# Minibinder variants against flagellar FliJ

The target is the flagellar FliJ protein from Ignavibacteriota.

Target sequence: MAKFIFKLDSVKRVKENYEKKAKRELAVINNYINDHQKMREKLIEEVNSLRNNVKPRMTASELKFLGGYKNLLSYKIKNEEAELTRLDQEKKRKISEVMQRAKEKKILNQLEEHQHNEFIKEENKTELKQFDEIAIQNFSRDKK

Starting binder sequence: GRPAREALVKELFDELSRAFAEILGSPIFREFAIAYIVQEVFEDLGENHVEAIKEQVRRLLAQ

All structures and binding effects described here are computed predictions, which only experiments could confirm.

## L16F + I28V

What happens when binder position 16 grows and position 28 shrinks?

The modelled interface deteriorates. In the starting binder, L16 on helix 1 rests against target F65, and I28 on helix 2 meets target Y69 and K76. Phenylalanine may crowd the first site, or valine underfill the second, but the candidate has no reliable pose to show either. The starting binder remains the template, the best design so far, on which the next candidate is built.

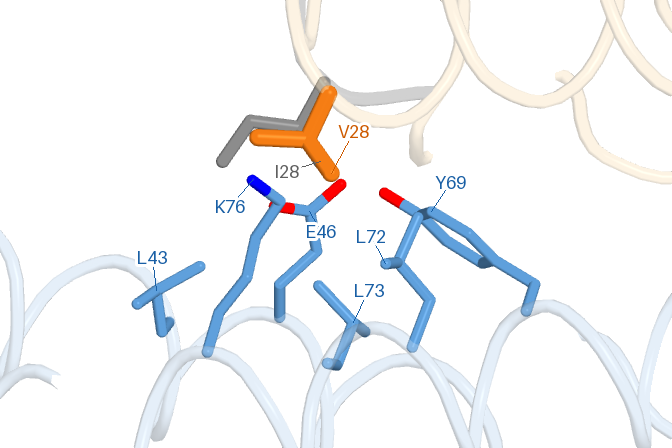
I28V near target Y69, L72 and K76, with the old side chain gray, the new one orange and target residues blue. Dashes in these pictures mark polar contacts in a single prediction; the text goes by what most predictions agree on, which may be fewer bonds.

## S26K + F29L

How does a lysine in the binder's loop fare alongside a leucine in helix 2?

This pair makes the modelled interface deteriorate. The template's S26 hydrogen-bonds to target E46, while F29 contacts target F65 and Y69. Lysine could in principle pair with E46, but the candidate cannot be placed with confidence. Lysine's length or the missing ring may be responsible.

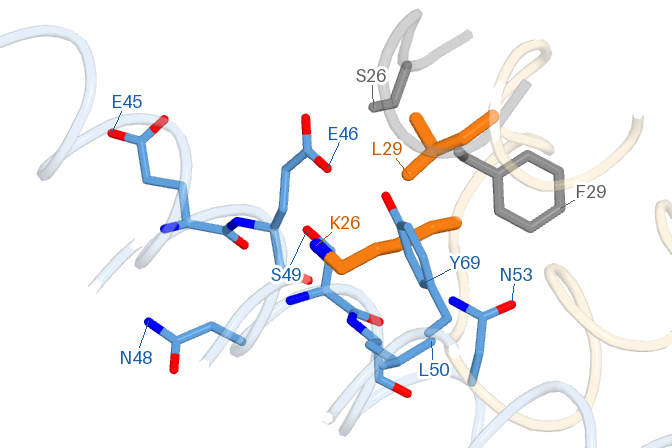
S26K + F29L laid onto the template's pose, near target E46, S49 and Y69.

## S26L + Y36D

What follows from a hydrophobic residue at binder position 26 and an acid at 36?

The modelled interface deteriorates sharply, leaving no dependable pose. On helix 2, Y36 hydrogen-bonds to target S61 and lies against target F65. Aspartate would put a charge beside that ring, and leucine cannot reproduce serine's bond to target E46. Either could contribute.

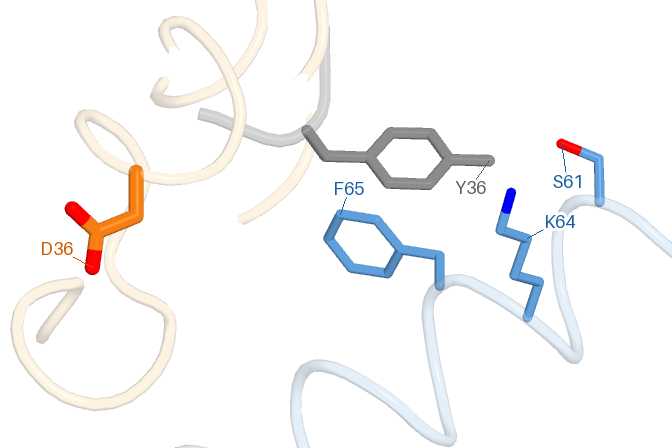
Y36D overlaid on the template's pose, with target S61, K64 and F65.

## F20D + I28P

How does the binder respond when aspartate and proline replace two hydrophobic residues?

Its modelled interface deteriorates greatly. F20 on helix 1 sits among target L50, M58, F65 and L66, a nonpolar patch where burying a charge should be costly. Proline may also distort the start of helix 2. The new contacts are uncertain.

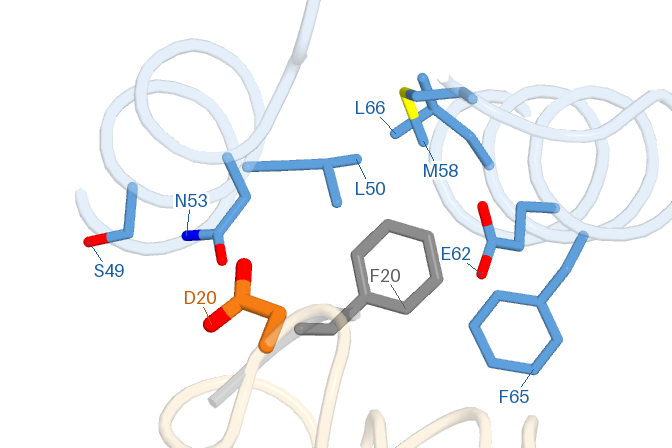
F20D superimposed on the template's pose, among target L50, M58, F65 and L66.

## E15M + F29H

What comes of removing a charge from helix 1 and putting a polar ring in helix 2?

A large deterioration of the modelled interface follows, with no credible placement. Binder E15 lies near target E62, so methionine might ease repulsion. Any such benefit seems outweighed, perhaps because histidine suits target F65 and Y69 less well than phenylalanine does.

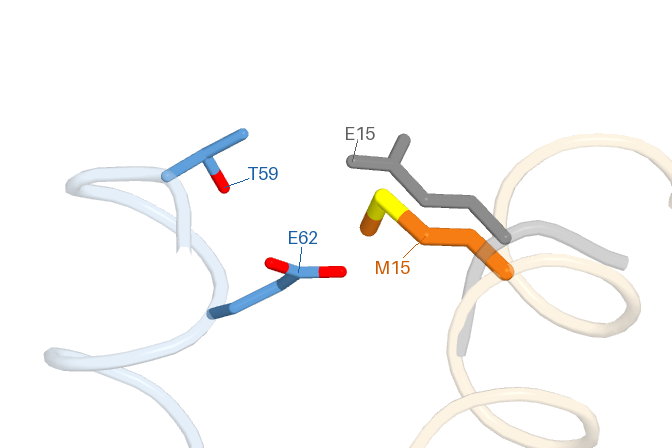
E15M beside target T59 and E62.

## R18P + F32M

What do a proline within helix 1 and a methionine within helix 2 do?

Together they make the modelled interface deteriorate severely. Binder R18 only grazes target K55, but proline can disrupt a helix even at an exposed position. Methionine also gives up the flat ring that F32 lays against target F65, G68, Y69 and L72. No trustworthy pose separates these explanations.

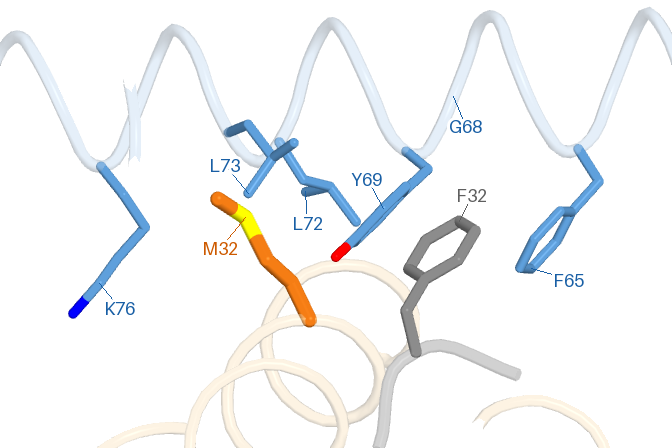
F32M with target F65, G68, Y69 and L72.

## P27E + Y36W

How does helix 2 fare with an acid at its start and a larger ring further along?

The modelled interface is essentially unchanged, so neither change is kept. Binder position 27 has no consistent target contact as either residue. W36 loses tyrosine's hydrogen bond to target S61 but lies against target K64 and F65, suggesting that the bond is dispensable when an aromatic ring remains.

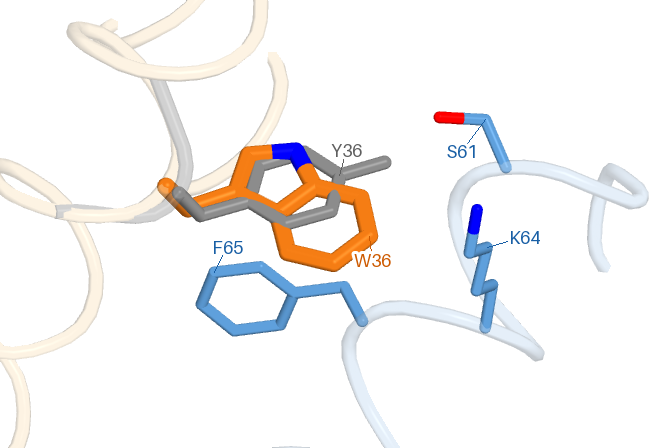
Y36W beside target S61, K64 and F65.

## I28F + F32I

What if binder positions 28 and 32 trade side chains?

The modelled interface deteriorates, and the binder's placement becomes uncertain. Both positions touch target Y69 in the template, from neighbouring helical turns. Composition is unchanged, so shape probably matters: branched isoleucine may fit poorly over target G68, or phenylalanine may be too bulky at 28.

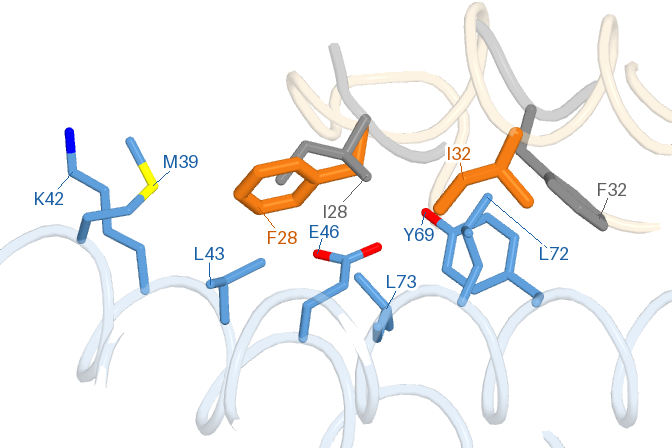
I28F + F32I near target L43, Y69, L72 and L73.

## L16V + A19E

What is the effect of a shorter side chain and an added acid on helix 1?

With these changes the modelled interface deteriorates. Binder A19 sits against target E62, where glutamate would bring like charges together. Valine may also fall short of target F65, which L16 reaches. Both are inferences, since the candidate lacks a reliable pose.

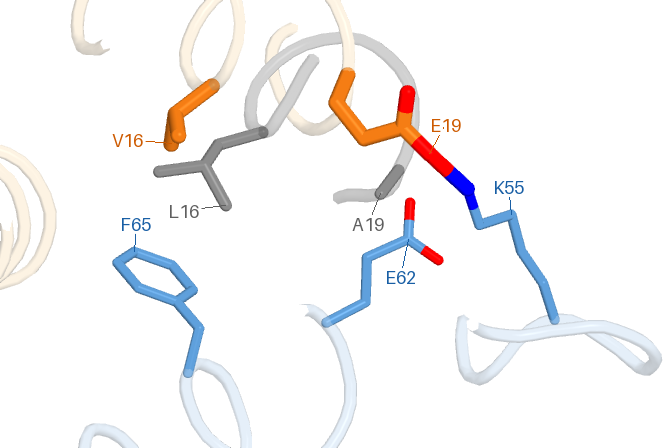
L16V + A19E with target K55, E62 and F65.

## R18M + S26A

How do two polar-to-nonpolar changes affect the binder?

The modelled interface deteriorates markedly, and no pose is convincing. Alanine removes the hydroxyl that bonds to target E46, while methionine replaces an arginine that scarcely meets target K55. The loop's hydrogen bond may matter, though these contacts do not fully explain so large an effect.

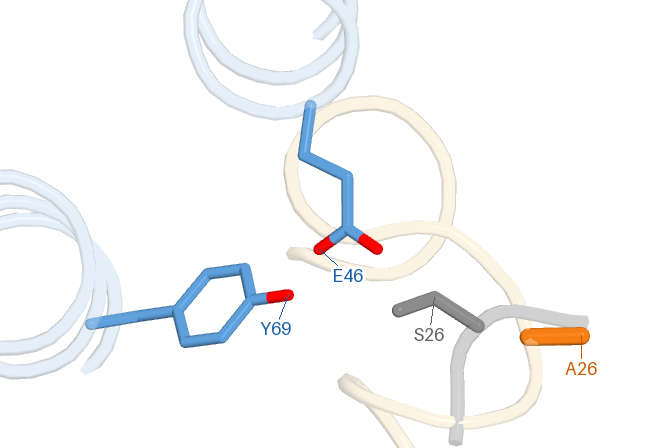
S26A laid onto the template's pose, near target E46 and Y69.

## P27W + F29I

What happens when helix 2 gains a ring at 27 and loses one at 29?

There is a steep deterioration in the modelled interface. Binder P27 has no stable target partner, whereas F29 meets target F65 and Y69. Lost aromatic packing is plausible, but with the new contacts unresolved, tryptophan's bulk could also contribute.

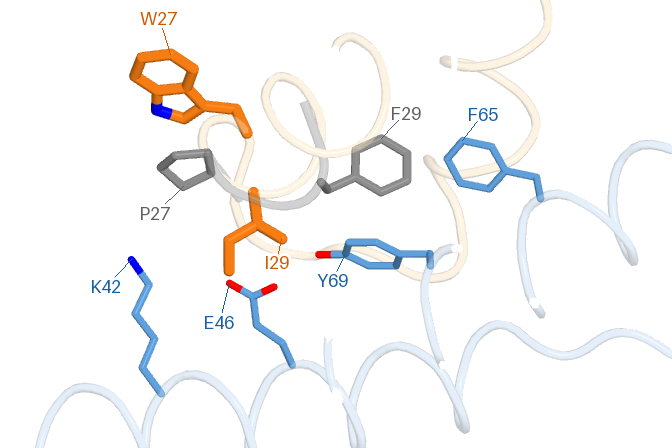
P27W + F29I overlaid on the template's pose, with target K42, E46, F65 and Y69.

## L16T + P27S

How do small hydroxyl side chains fare at binder positions 16 and 27?

The modelled interface deteriorates greatly, leaving the pose in doubt. Threonine offers target F65 less nonpolar surface than leucine does. Serine replaces no steady contact, but may loosen the start of helix 2, where proline restricts the backbone.

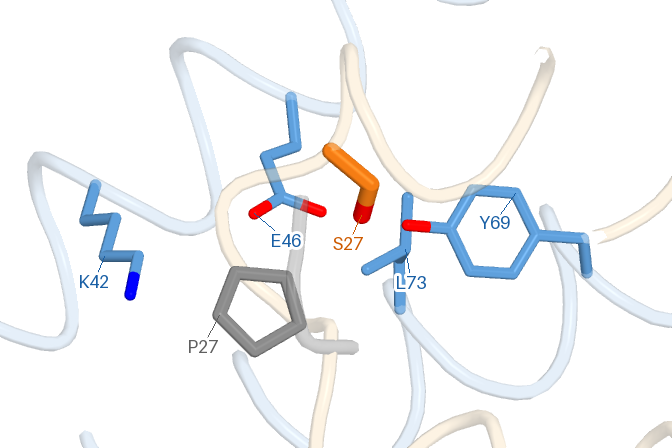
P27S superimposed on the template's pose, near target K42, E46, Y69 and L73.

## F29V + Y36N

What results when two rings on helix 2 become smaller side chains?

The candidate's modelled interface deteriorates heavily. Binder F29 and Y36 both lean on target F65, and F29 also reaches target Y69. Valine and asparagine would probably cover less of this aromatic surface, although their positions cannot be assigned reliably.

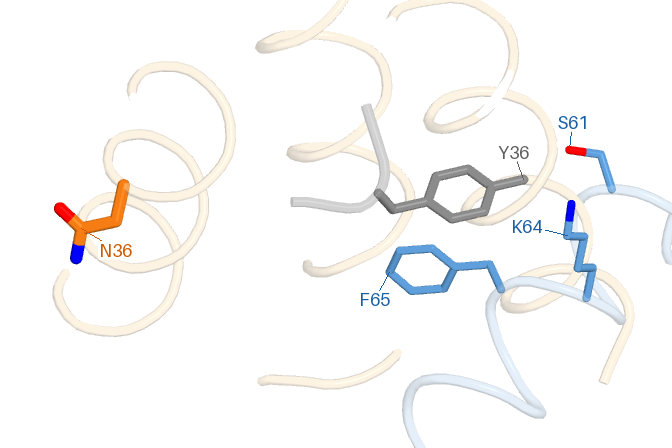
Y36N laid onto the template's pose, beside target S61, K64 and F65.

## I23T + F32W

What if binder position 23 becomes smaller and polar while 32 grows?

The modelled interface deteriorates, with no secure placement. I23 on helix 1 contacts target S49 and Y69, which threonine may reach less well. Tryptophan stays aromatic but could be too large for the space F32 occupies by target G68 and L72.

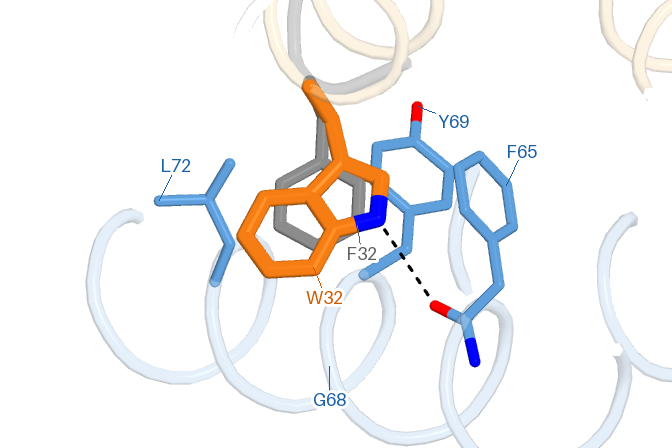
F32W among target F65, G68, Y69 and L72.

## F20Y + S26R

How does the binder take an added hydroxyl at 20 and an arginine in its loop?

Its modelled interface deteriorates sharply. Tyrosine would carry a polar group toward target L50, M58, F65 and L66. Arginine complements target E46 in charge but may be too long to stand in for serine. The pose is too uncertain to confirm either idea.

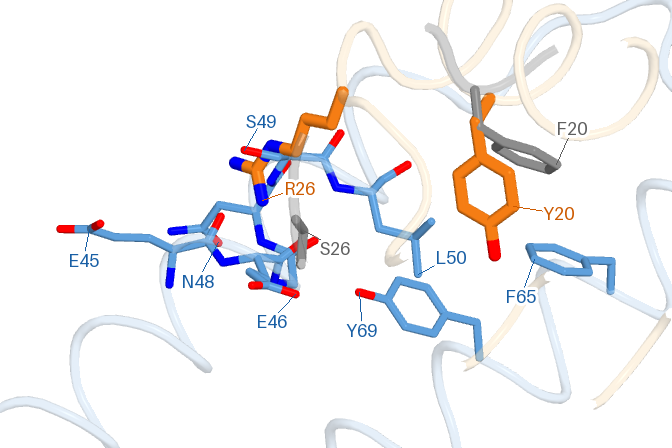
F20Y + S26R overlaid on the template's pose, near target E46, L50 and F65.

## S26A + Y36V

What do small nonpolar residues do at binder positions 26 and 36?

They bring a large deterioration of the modelled interface and no dependable pose. Neither side chain can make the template's hydrogen bonds to target E46 and S61, and valine has no ring to offer target F65. Both candidates containing S26A fare very poorly, though neither tests it alone.

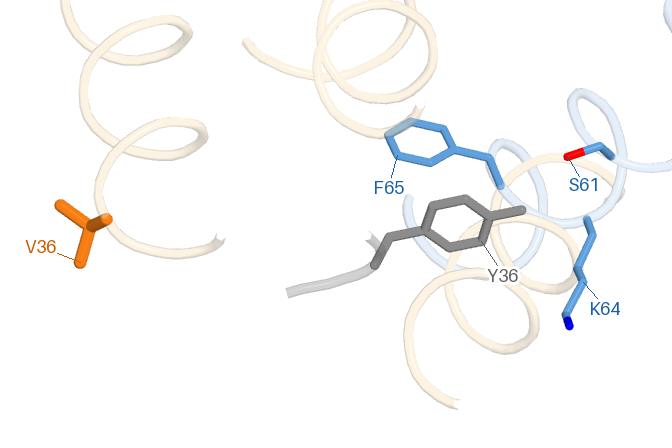
Y36V superimposed on the template's pose, with target S61, K64 and F65.

## E15I + Y36I

How does isoleucine fare at both binder positions 15 and 36?

The modelled interface deteriorates. E15I removes a like charge near target E62, while Y36I keeps hydrophobic bulk at the position facing target F65. The new contacts are unclear, but hydrophobicity alone may not suffice at 36.

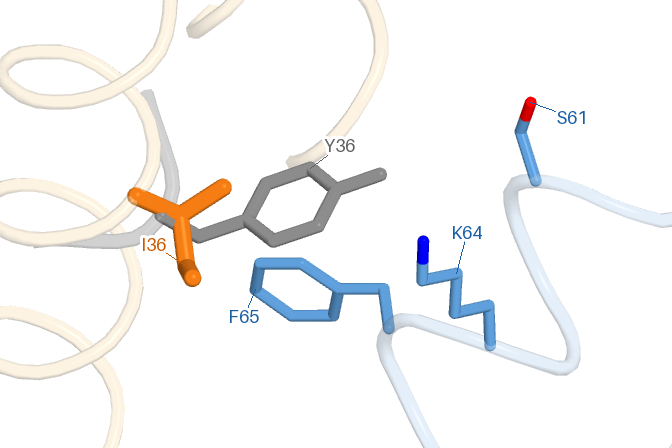
Y36I near target S61, K64 and F65.

## L16I + Y36F

What comes of moving a branch at binder position 16 and removing the hydroxyl at 36?

The modelled interface improves greatly, and this candidate becomes the template. I16 retains leucine's contact with target F65. F36 gives up the hydrogen bond to target S61 and rests against target K64 and F65. Elsewhere, binder E15 gains packing against target E62, and binder E40 against target K64.

A plain ring may suit the neighbouring aromatic ring and lysine's hydrocarbon stem, letting the helices settle more closely. However, W36 reaches the same residues in a candidate with no gain, and neither change here is tested alone, so the credit belongs to the pair.

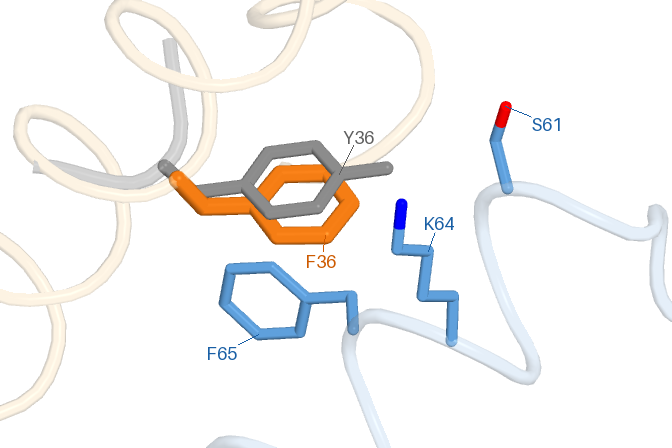
Y36F beside target S61, K64 and F65.

## I23H + A33L

With I16 and F36 in place, what do histidine at binder position 23 and leucine at 33 do?

The modelled interface improves, and both changes join the template. Where I23 touches target S49 and Y69, H23 hydrogen-bonds to target E46 and N53 and lies against target S49 and L50. Its ring can donate and accept hydrogen bonds, which plausibly suits this partly polar patch, and it reaches further than threonine. On helix 2, L33 keeps alanine's contact with target F65 using a larger nonpolar side chain.

Nearby contacts shift too. Binder I16 now meets target E62, while target N53 gains a hydrogen bond to the backbone of binder A19 and contact with binder F20. In exchange, F20 leaves target M58 and binder I28 leaves target Y69. Each change's share of the gain is unknown.

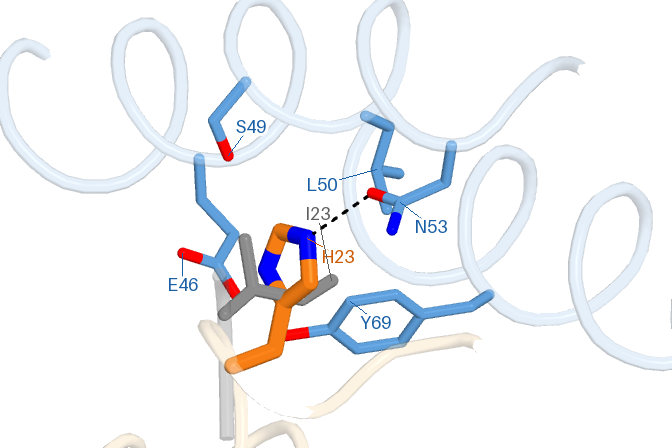
I23H among target E46, S49, L50, N53 and Y69.

## L16I + I23H + A33L + Y36F

The best design overall carries these four changes. Its modelled interface is confidently predicted and greatly improved over the start.

Final binder sequence: GRPAREALVKELFDEISRAFAEHLGSPIFREFLIAFIVQEVFEDLGENHVEAIKEQVRRLLAQ

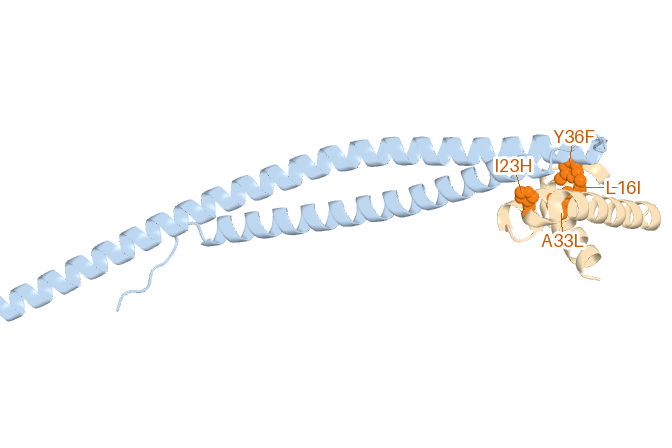
The whole final complex, with the target pale blue, the binder pale orange and side chains that differ from the start as orange spheres.

## What FliJ wants from a binder

The predictions favor hydrophobic cover around target F65 and Y69. On the binder, that means phenylalanines at 20, 29, 32 and 36, supported by I16 and L33, with I28 against target K76.

Around this core, they favor well-placed polar groups: binder H23 bonding to target E46 and N53, binder E22 to target N53, binder E15 to target T59, and binder E40 forming a salt bridge with target K64. Every candidate that replaces binder S26 fares worse, although its bond to E46 is not among the final contacts.

Because changes come in pairs, the warnings for single binder positions are tentative. The predictions disfavor polar groups at 20, replacing phenylalanine at 29 or 32, nonaromatic residues at 36, smaller or bulkier residues at 16, an acid at 19 facing target E62, and new prolines in the helices.